# Nanobody variants against bacterial molybdopterin synthase catalytic subunit

Target sequence: MNRVTDDPIALEPLLTETADPSAGALVVFGGTVRDHHEGRRVAAIAYSAYRPMAERVLAELEAEVTERYGVQACRIVHRVGELAVGEESVVVVVRAAHRAEAFEAGRYAIDTLKVRAPFWKDEHYEDGTRAYQSGVPLAP

Starting nanobody, numbered sequentially along the chain: QLQLVESGGGLVQAGGSLRLSCTASGSTVMMGWFRQGPGKEREFVAVIIDVNGKTYYVDSVKGRFTISRDNAKNTLYLQMNSLKSEDTAVYYCAAISDDFSNTNYWGKGTRVTVSS

In silico complex, binder last:
């Protein structure tokens, strides 16, 4: 089961995989590539991660969210490689009995991911420059 | 804007040890080390997560390298023991800022050469 992918994140398989008749709420969060970073226009973002670590961190986070909030499912998928503006870098799917824990779990999942999961990014600006100033391409 | 300053690189014989340092000018959520060997792509070495202190290593350095952090000095360390020729690389400090954007920052690197 892939939590880290090179491919565009497909939402429909995640909805199918997490379907649970006992869940009355569905929350989906999508983090998307914006066309600006620090006042500059962005053409693309390259994401990288050390995959064995990233897979383990995301699995631990899914389990923590599920236990803490009592939700029926928490699935997190993060994309690596070069992403165009508007593409999803991360998708979080929560299935819960009721809306309150669904939203709380979804918020906790993405906020915690940002401080624990080491996805490294490099913005490629429209003027041909990159945020990564050493000139060394990012690698998984 | 976060600045990262590495030091501690040098020439060492195989089997020897070096300690790399990296001082950060501001708050981070995680700090780590990457390296780029001659003719190779930059690769992950190790990371430490600020909030829980957990550490992670690439398999090739487990048991030989230790990442640590002195929070009072805002300084990251990499203790490299039992060095091998394949550890020859430029070592880069990296951090993700503890601000609204989670911006990535990279140091200029410090060269480590392991002679046989």
């Amino acid at each position: 089961m892939n939590r880290v992918t090179d491919d565009p994140i497909a939402l429909e398989p995640l909805l199918t995989e997490t379907a649970d008749p006992s869940a009355g709420a569905l929350v989906v969060f999508g983090g998307t590539v914006r066309d600006h970073h620090e006042g500059r226009r962005v053409a693309a973002i390259a994401y990288s991660a050390y995959r064995p670590m990233a897979e383990r961190v995301l699995a631990e986070l899914e389990a923590e969210v599920t236990e803490r909030y009592g939700v029926q499912a928490c699935r997190i998928v993060h994309r690596v490689g070069e992403l165009a503006v508007g593409e999803e870098s991360v998708v979080v799917v929560v299935r819960a009995a009721h809306r309150a824990e669904a939203f709380e779990a979804g918020r906790y999942a993405i906020d915690t991911l940002k401080v624990r999961a080491p996805f490294w990014k490099d913005e490629h600006y429209e003027d041909g420059t990159r945020a990564y100033q050493s000139g060394v391409p990012l690698a998984p | 804007q976060l600045q990262l300053v590495e030091s501690g690189g040098g020439l060492v014989q195989a089997g020897g040890s070096l300690r790399l340092s990296c001082t950060a000018s501001g708050s981070t959520v995680m700090m780590g080390w990457f390296r780029q060997g001659p003719g190779k792509e930059r690769e992950f070495v190790a990371v430490i997560i600020d909030v829980n202190g957990k550490t992670y290593y690439v398999d090739s350095v487990k048991g030989r390298f230790t990442i640590s952090r002195d929070n009072a000095k805002n300084t990251l360390y990499l203790q490299m023991n039992s060095l091998k020729s394949e550890d020859t690389a430029v070592y880069y400090c990296a951090a993700i800022s503890d601000d609204f954007s989670n911006t990535n920052y990279w140091g200029k690197g410090t060269r480590v050469t392991v002679s046989s």

None of these binders has been made or assayed; all structures and outcomes are computed predictions.

## CDR3 and the target's R34 loop

Q: Any binding benefit from S101D in the binder's CDR3?

A: Yes, a predicted benefit. Serine offers only a backbone hydrogen bond to target K121. Aspartate keeps it, rests against target H37 and forms a salt bridge with target R34, a charge pairing that probably explains the gain. S101D is carried forward.

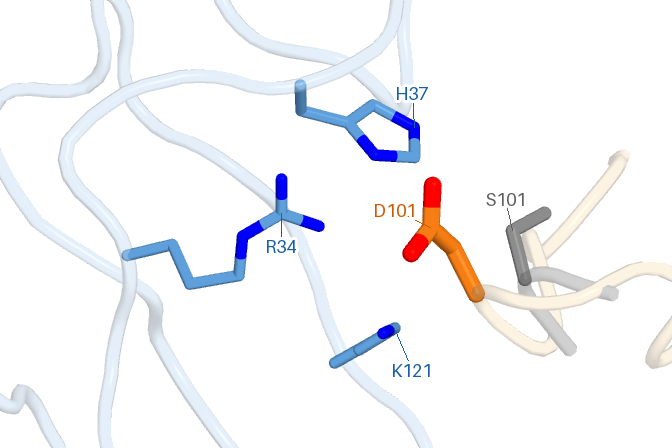
S101D with target R34, H37 and K121; close-ups show the old side chain in gray, the new in orange and target residues in blue. Here and below, any dashes link polar atoms that lie close in one sampled model; the description keeps to bonds found in a majority of the models.

## CDR1 and CDR2 beside target V115 to P118

Q: How would I49G, in CDR2, change the interaction with the target?

A: It is predicted to weaken it greatly relative to the best design so far. Isoleucine lies against target R116, whereas glycine has no side chain and makes no lasting contact. Binder M30 and V51 also lose contacts, suggesting that position 49 supports the surrounding patch.

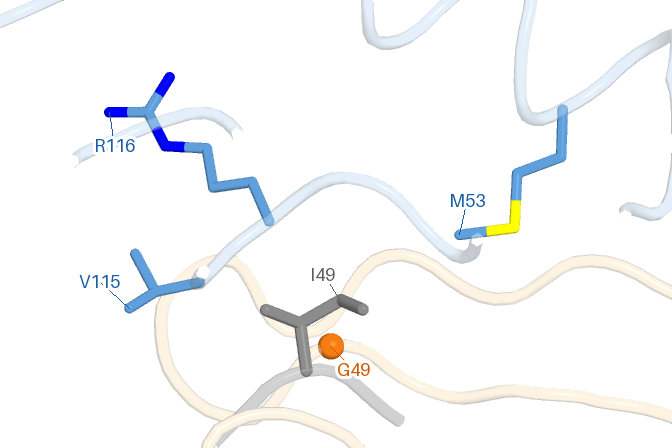
I49G with target M53, V115 and R116.

Q: Gain, loss or no change from T28Q+M30A+D50H?

A: Essentially no predicted change, so it is not kept. Positions 28 and 50 make no stable contact before or after. In CDR1, M30 covers target R116, A117 and P118, while alanine only grazes P118. Binder I49 and I96 gain contact with P118, which may compensate.

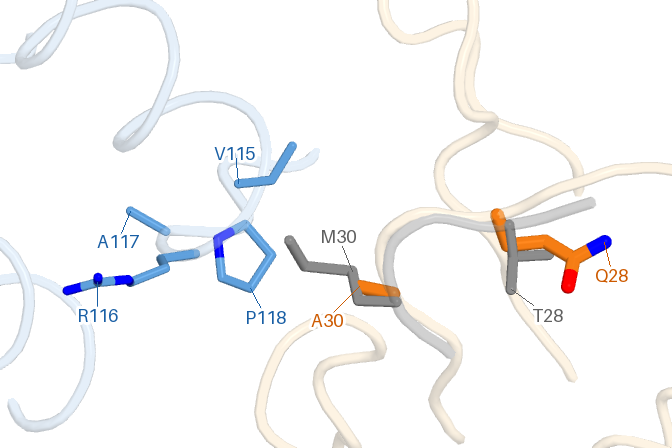
M30A and T28Q with target V115, R116, A117 and P118.

## CDR3 along the target's W120 strand

Q: In your view, is I96V a gain or a loss for binding?

A: A loss, as modelled. Both side chains sit against target W120, so the contacts alone do not explain it. Valine is one carbon smaller and may cover the ring less well.

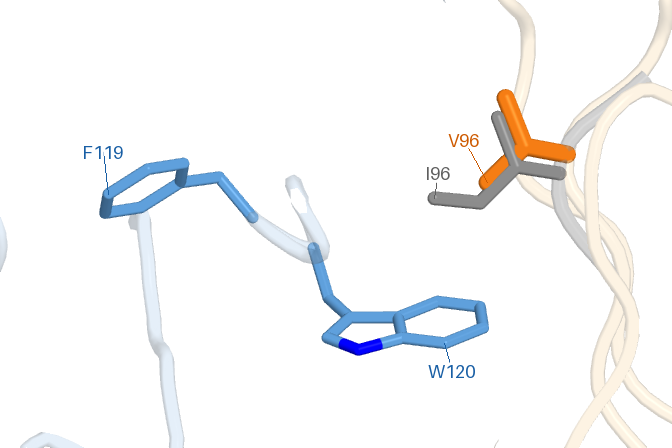
I96V with target F119 and W120.

Q: Does D101K reduce the binder's affinity for the target?

A: Yes, it reduces the predicted affinity. Lysine keeps the backbone bond to target K121 and reaches E38, but gives up the R34 salt bridge and the H37 contact. A positive charge seems poorly suited beside that arginine.

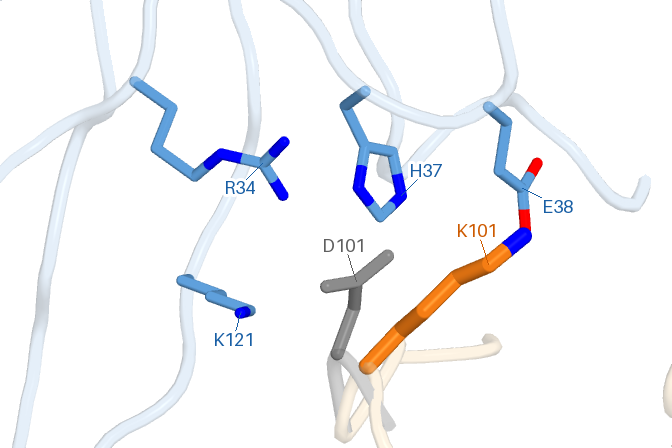
D101K with target R34, H37, E38 and K121.

Q: Would you expect D50H+N104T to help this binder engage the target?

A: Yes, it is predicted to help. Like asparagine, T104 touches target W120 and K121 and hydrogen bonds to the K121 backbone; position 50 still has no stable partner. Nearby, binder V47 gains contact with target P118 and W120, and binder M30 with V115, though two other contacts lapse. The benefit may therefore be indirect, and neither substitution can be credited alone. Both are carried forward.

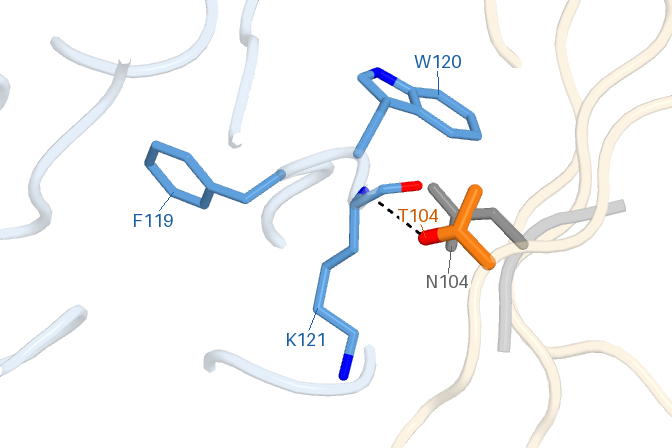
N104T with target F119, W120 and K121.

Q: Does V29I+I96Y bring any binding benefit?

A: None. It is a large predicted liability. Position 29 keeps its contact with target V115. Y96 stays on target W120, also touches F119 and hydrogen bonds to its backbone. These extra contacts do not explain the loss, though either larger side chain might strain the fit.

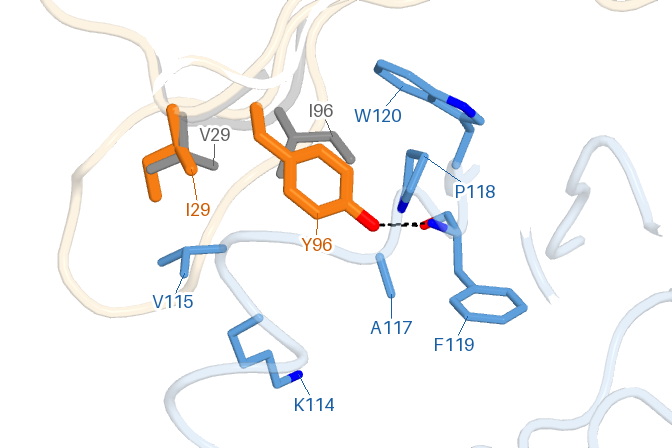
I96Y and V29I with target K114, V115 and A117 through W120.

## CDR2 and the face around target R116

Q: How would I49L+V51L+Y105F alter the interaction?

A: It is expected to weaken it. L49 holds target R116 but loses P118, and position 51 still only brushes V115. In CDR3, phenylalanine lacks the hydroxyl with which Y105 hydrogen bonds to target E38, and binder T103 loses its bond to H37. These polar losses may matter, but no substitution is isolated.

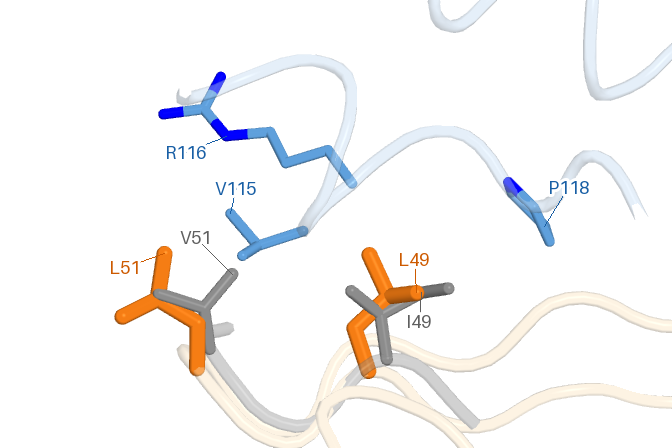
I49L and V51L with target V115, R116 and P118.

Q: Is I49E a gain, a loss or no change?

A: A large computed loss. Isoleucine nestles against target R116 and P118, whereas glutamate merely skims V57 and R116 and forms no salt bridge. This spot appears to need nonpolar bulk, despite the nearby arginine.

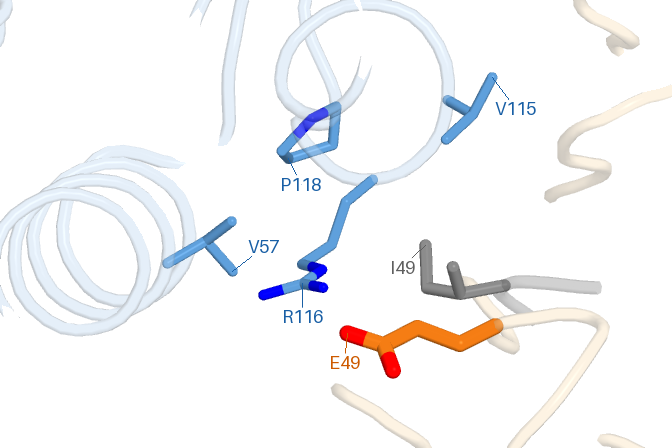
I49E with target V57, V115, R116 and P118.

Q: Would you call I49L+Y56F+F100P a gain or a loss for binding?

A: A gain, by prediction. Here leucine retains both target R116 and P118, F56 meets target M53 as tyrosine does, and position 100 makes no lasting contact either way. New contacts arise elsewhere: binder Q36 hydrogen bonds to target Y132, binder Y92 to the G135 backbone, and binder W106 touches A131. Proline might stiffen CDR3 helpfully, but the credit cannot be divided here. All three are carried forward.

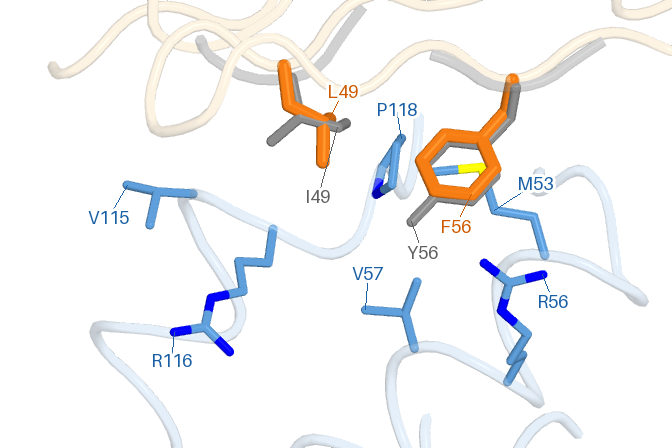
I49L and Y56F with target M53, R56, V57, V115, R116 and P118.

## The polar edge at target R34, H37 and E38

Q: Does I96V+D101L lower affinity?

A: Yes, predicted affinity falls sharply against the best design so far. V96 still touches target W120. L101 keeps the backbone bond to target K121 but loses R34 and H37. Removing the salt bridge probably adds to the cost seen with I96V alone.

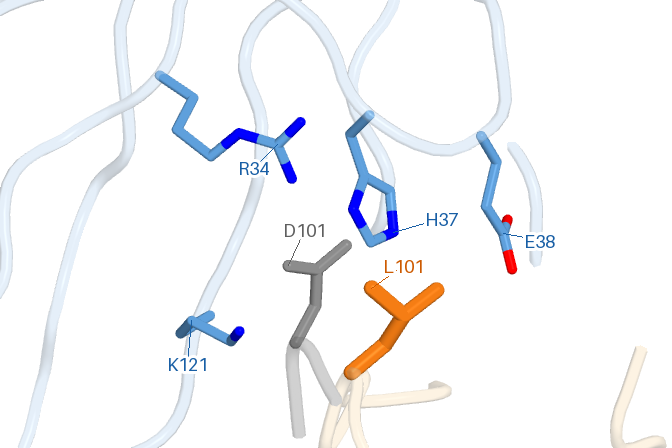
D101L with target R34, H37, E38 and K121.

Q: Would you expect D101G+Y105T to improve engagement?

A: No, it is predicted to hinder it. Glycine loses target R34 and H37, retaining only the backbone bond to K121, and threonine lacks tyrosine's hydrogen bond to target E38. Both substitutions remove links to the same target loop, so either could contribute.

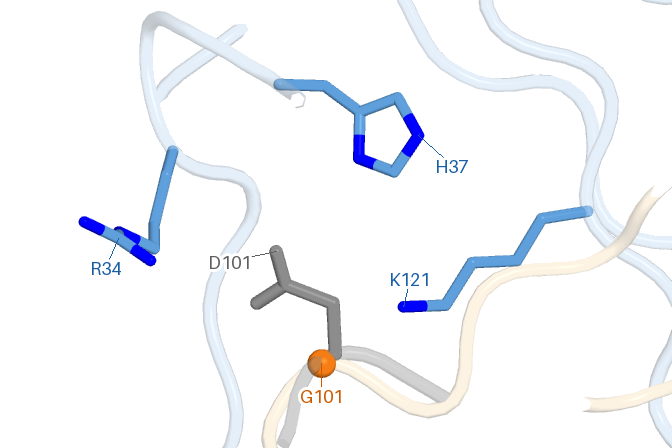
D101G with target R34, H37 and K121.

Q: Any benefit to binding from G32Q+Y105R?

A: None; it is modelled as a major liability. R105 turns the hydrogen bond with target E38 into a salt bridge, and Q32, like glycine, hardly meets target W120. However, binder V47 loses W120 and binder L49 loses P118. Glutamine may disturb this packing, though arginine could also be responsible.

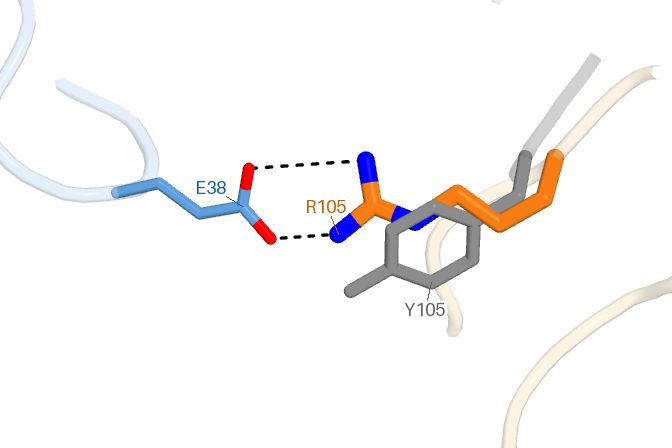
Y105R with target E38.

## Framework and loops around target W120 and K121

Q: How would V47I, in the strand leading into CDR2, affect the interaction?

A: It is predicted to weaken it. Both residues touch target M53, P118 and W120. Yet binder L49 loses P118, binder Y92 loses Y132, and binder W106 loses its bond to the K121 backbone. The extra carbon may nudge the surfaces out of alignment.

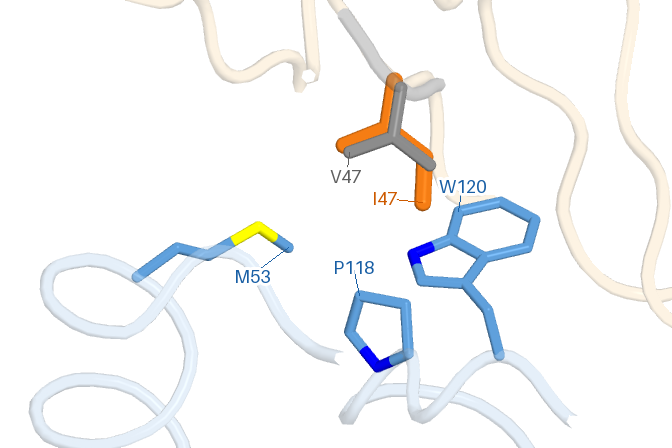
V47I with target M53, P118 and W120.

Q: Gain, loss or no change with V29L+D101S+T103H?

A: A large predicted loss. L29 stays on target V115, and H103 keeps threonine's contact with target H37 while adding hydrogen bonds to H37 and E123. S101, however, gives up the R34 salt bridge and its own H37 contact. Undoing the earlier gain at 101 likely accounts for part of the drop.

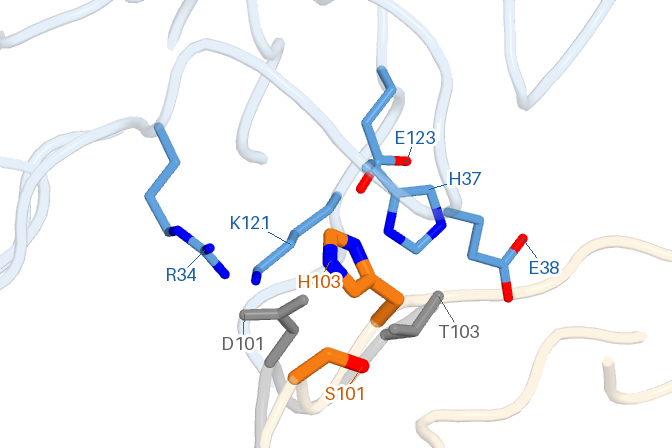
T103H and D101S with target R34, H37, E38, K121 and E123.

Q: Do you judge A94W+I96V a gain or a loss?

A: A large loss, as computed. At the base of CDR3, A94 and I96 both lie against target W120. W94 keeps that contact, but V96 only grazes F119, and binder V47 also loses W120. Tryptophan probably crowds a space suited to alanine, and I96V is already unfavorable alone.

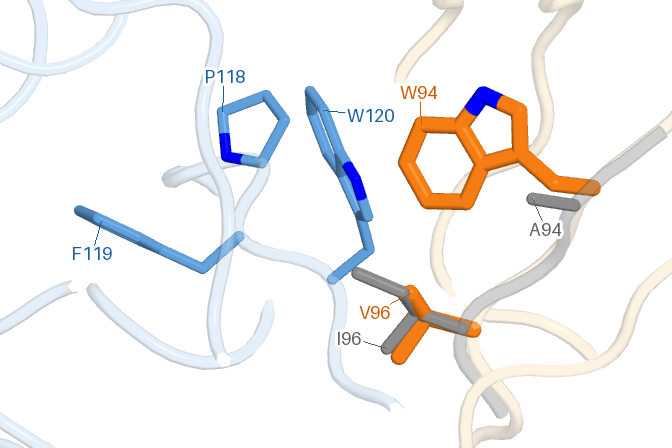
A94W and I96V with target P118, F119 and W120.

Q: Does V29E+D101E+N102V reduce affinity for the target?

A: Yes, it greatly reduces modelled affinity. Each position keeps its target partners: V115 for 29, K114 for 102, and R34, H37 and K121 for 101. The contacts thus give no clear cause. A charge against nonpolar V115 may be costly, as may the new approach of binder R42 to the like-charged target R130.

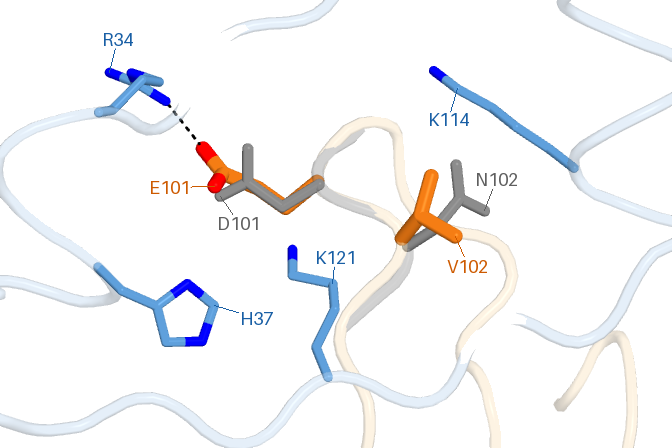
D101E and N102V with target R34, H37, K114 and K121.

## The target's M53 helix

Q: Would you expect F56Y, just after CDR2, to help the binder engage?

A: No, predicted engagement is about the same, and F56 stays. Either ring rests on target M53, so the hydroxyl seems unimportant. This suggests that the earlier gain from I49L+Y56F+F100P owes little to Y56F.

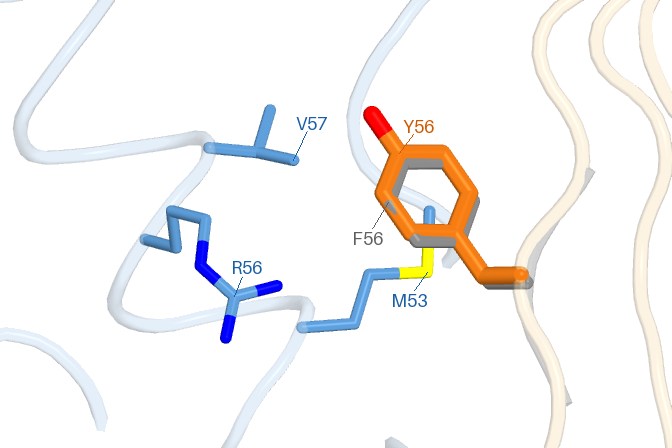
F56Y with target M53, R56 and V57.

## The whole interface

The best design overall carries I49L+D50H+Y56F+F100P+S101D+N104T. It is predicted to bind far better than the starting nanobody, and its interface is modelled with confidence.

Final sequence: QLQLVESGGGLVQAGGSLRLSCTASGSTVMMGWFRQGPGKEREFVAVILHVNGKTFYVDSVKGRFTISRDNAKNTLYLQMNSLKSEDTAVYYCAAISDDPDNTTYWGKGTRVTVSS

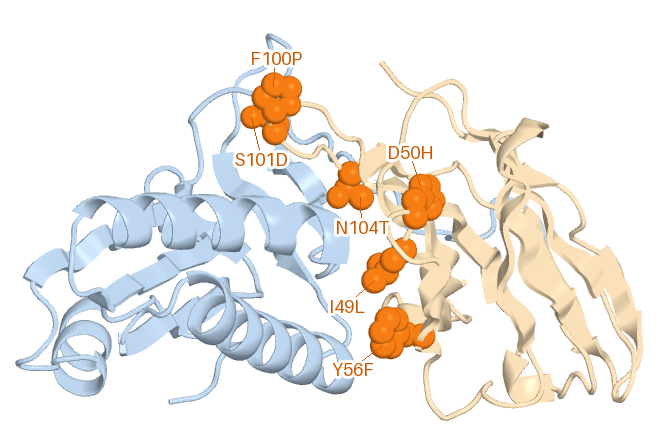
The final complex, with the target pale blue, the binder pale orange and side chains that differ from the start as orange spheres.

The predictions favor a closely fitted nonpolar surface around target P118 and W120, supplied by binder M30, F34, V47, L49, A94, I96 and W106. Size appears to matter: valine does better than isoleucine at 47, and the reverse holds at 96. Position 49 suits isoleucine or leucine, while 56 accepts phenylalanine or tyrosine against target M53.

At the polar edge, they favor aspartate at binder position 101, paired with target R34. The best design also keeps hydrogen bonds from binder Y105 to target E38, and from binder T104 and W106 to the target K121 backbone.

They argue against glycine or glutamate at 49 and against replacing D101. More tentatively, since these come only in combinations, they discourage bulky residues at 32, 94 and 96 and substitutions of V29 or Y105. Several variants add a hydrogen bond or salt bridge and still fare much worse, so the predictions favor preserving the central fit and the D101 salt bridge over collecting extra contacts.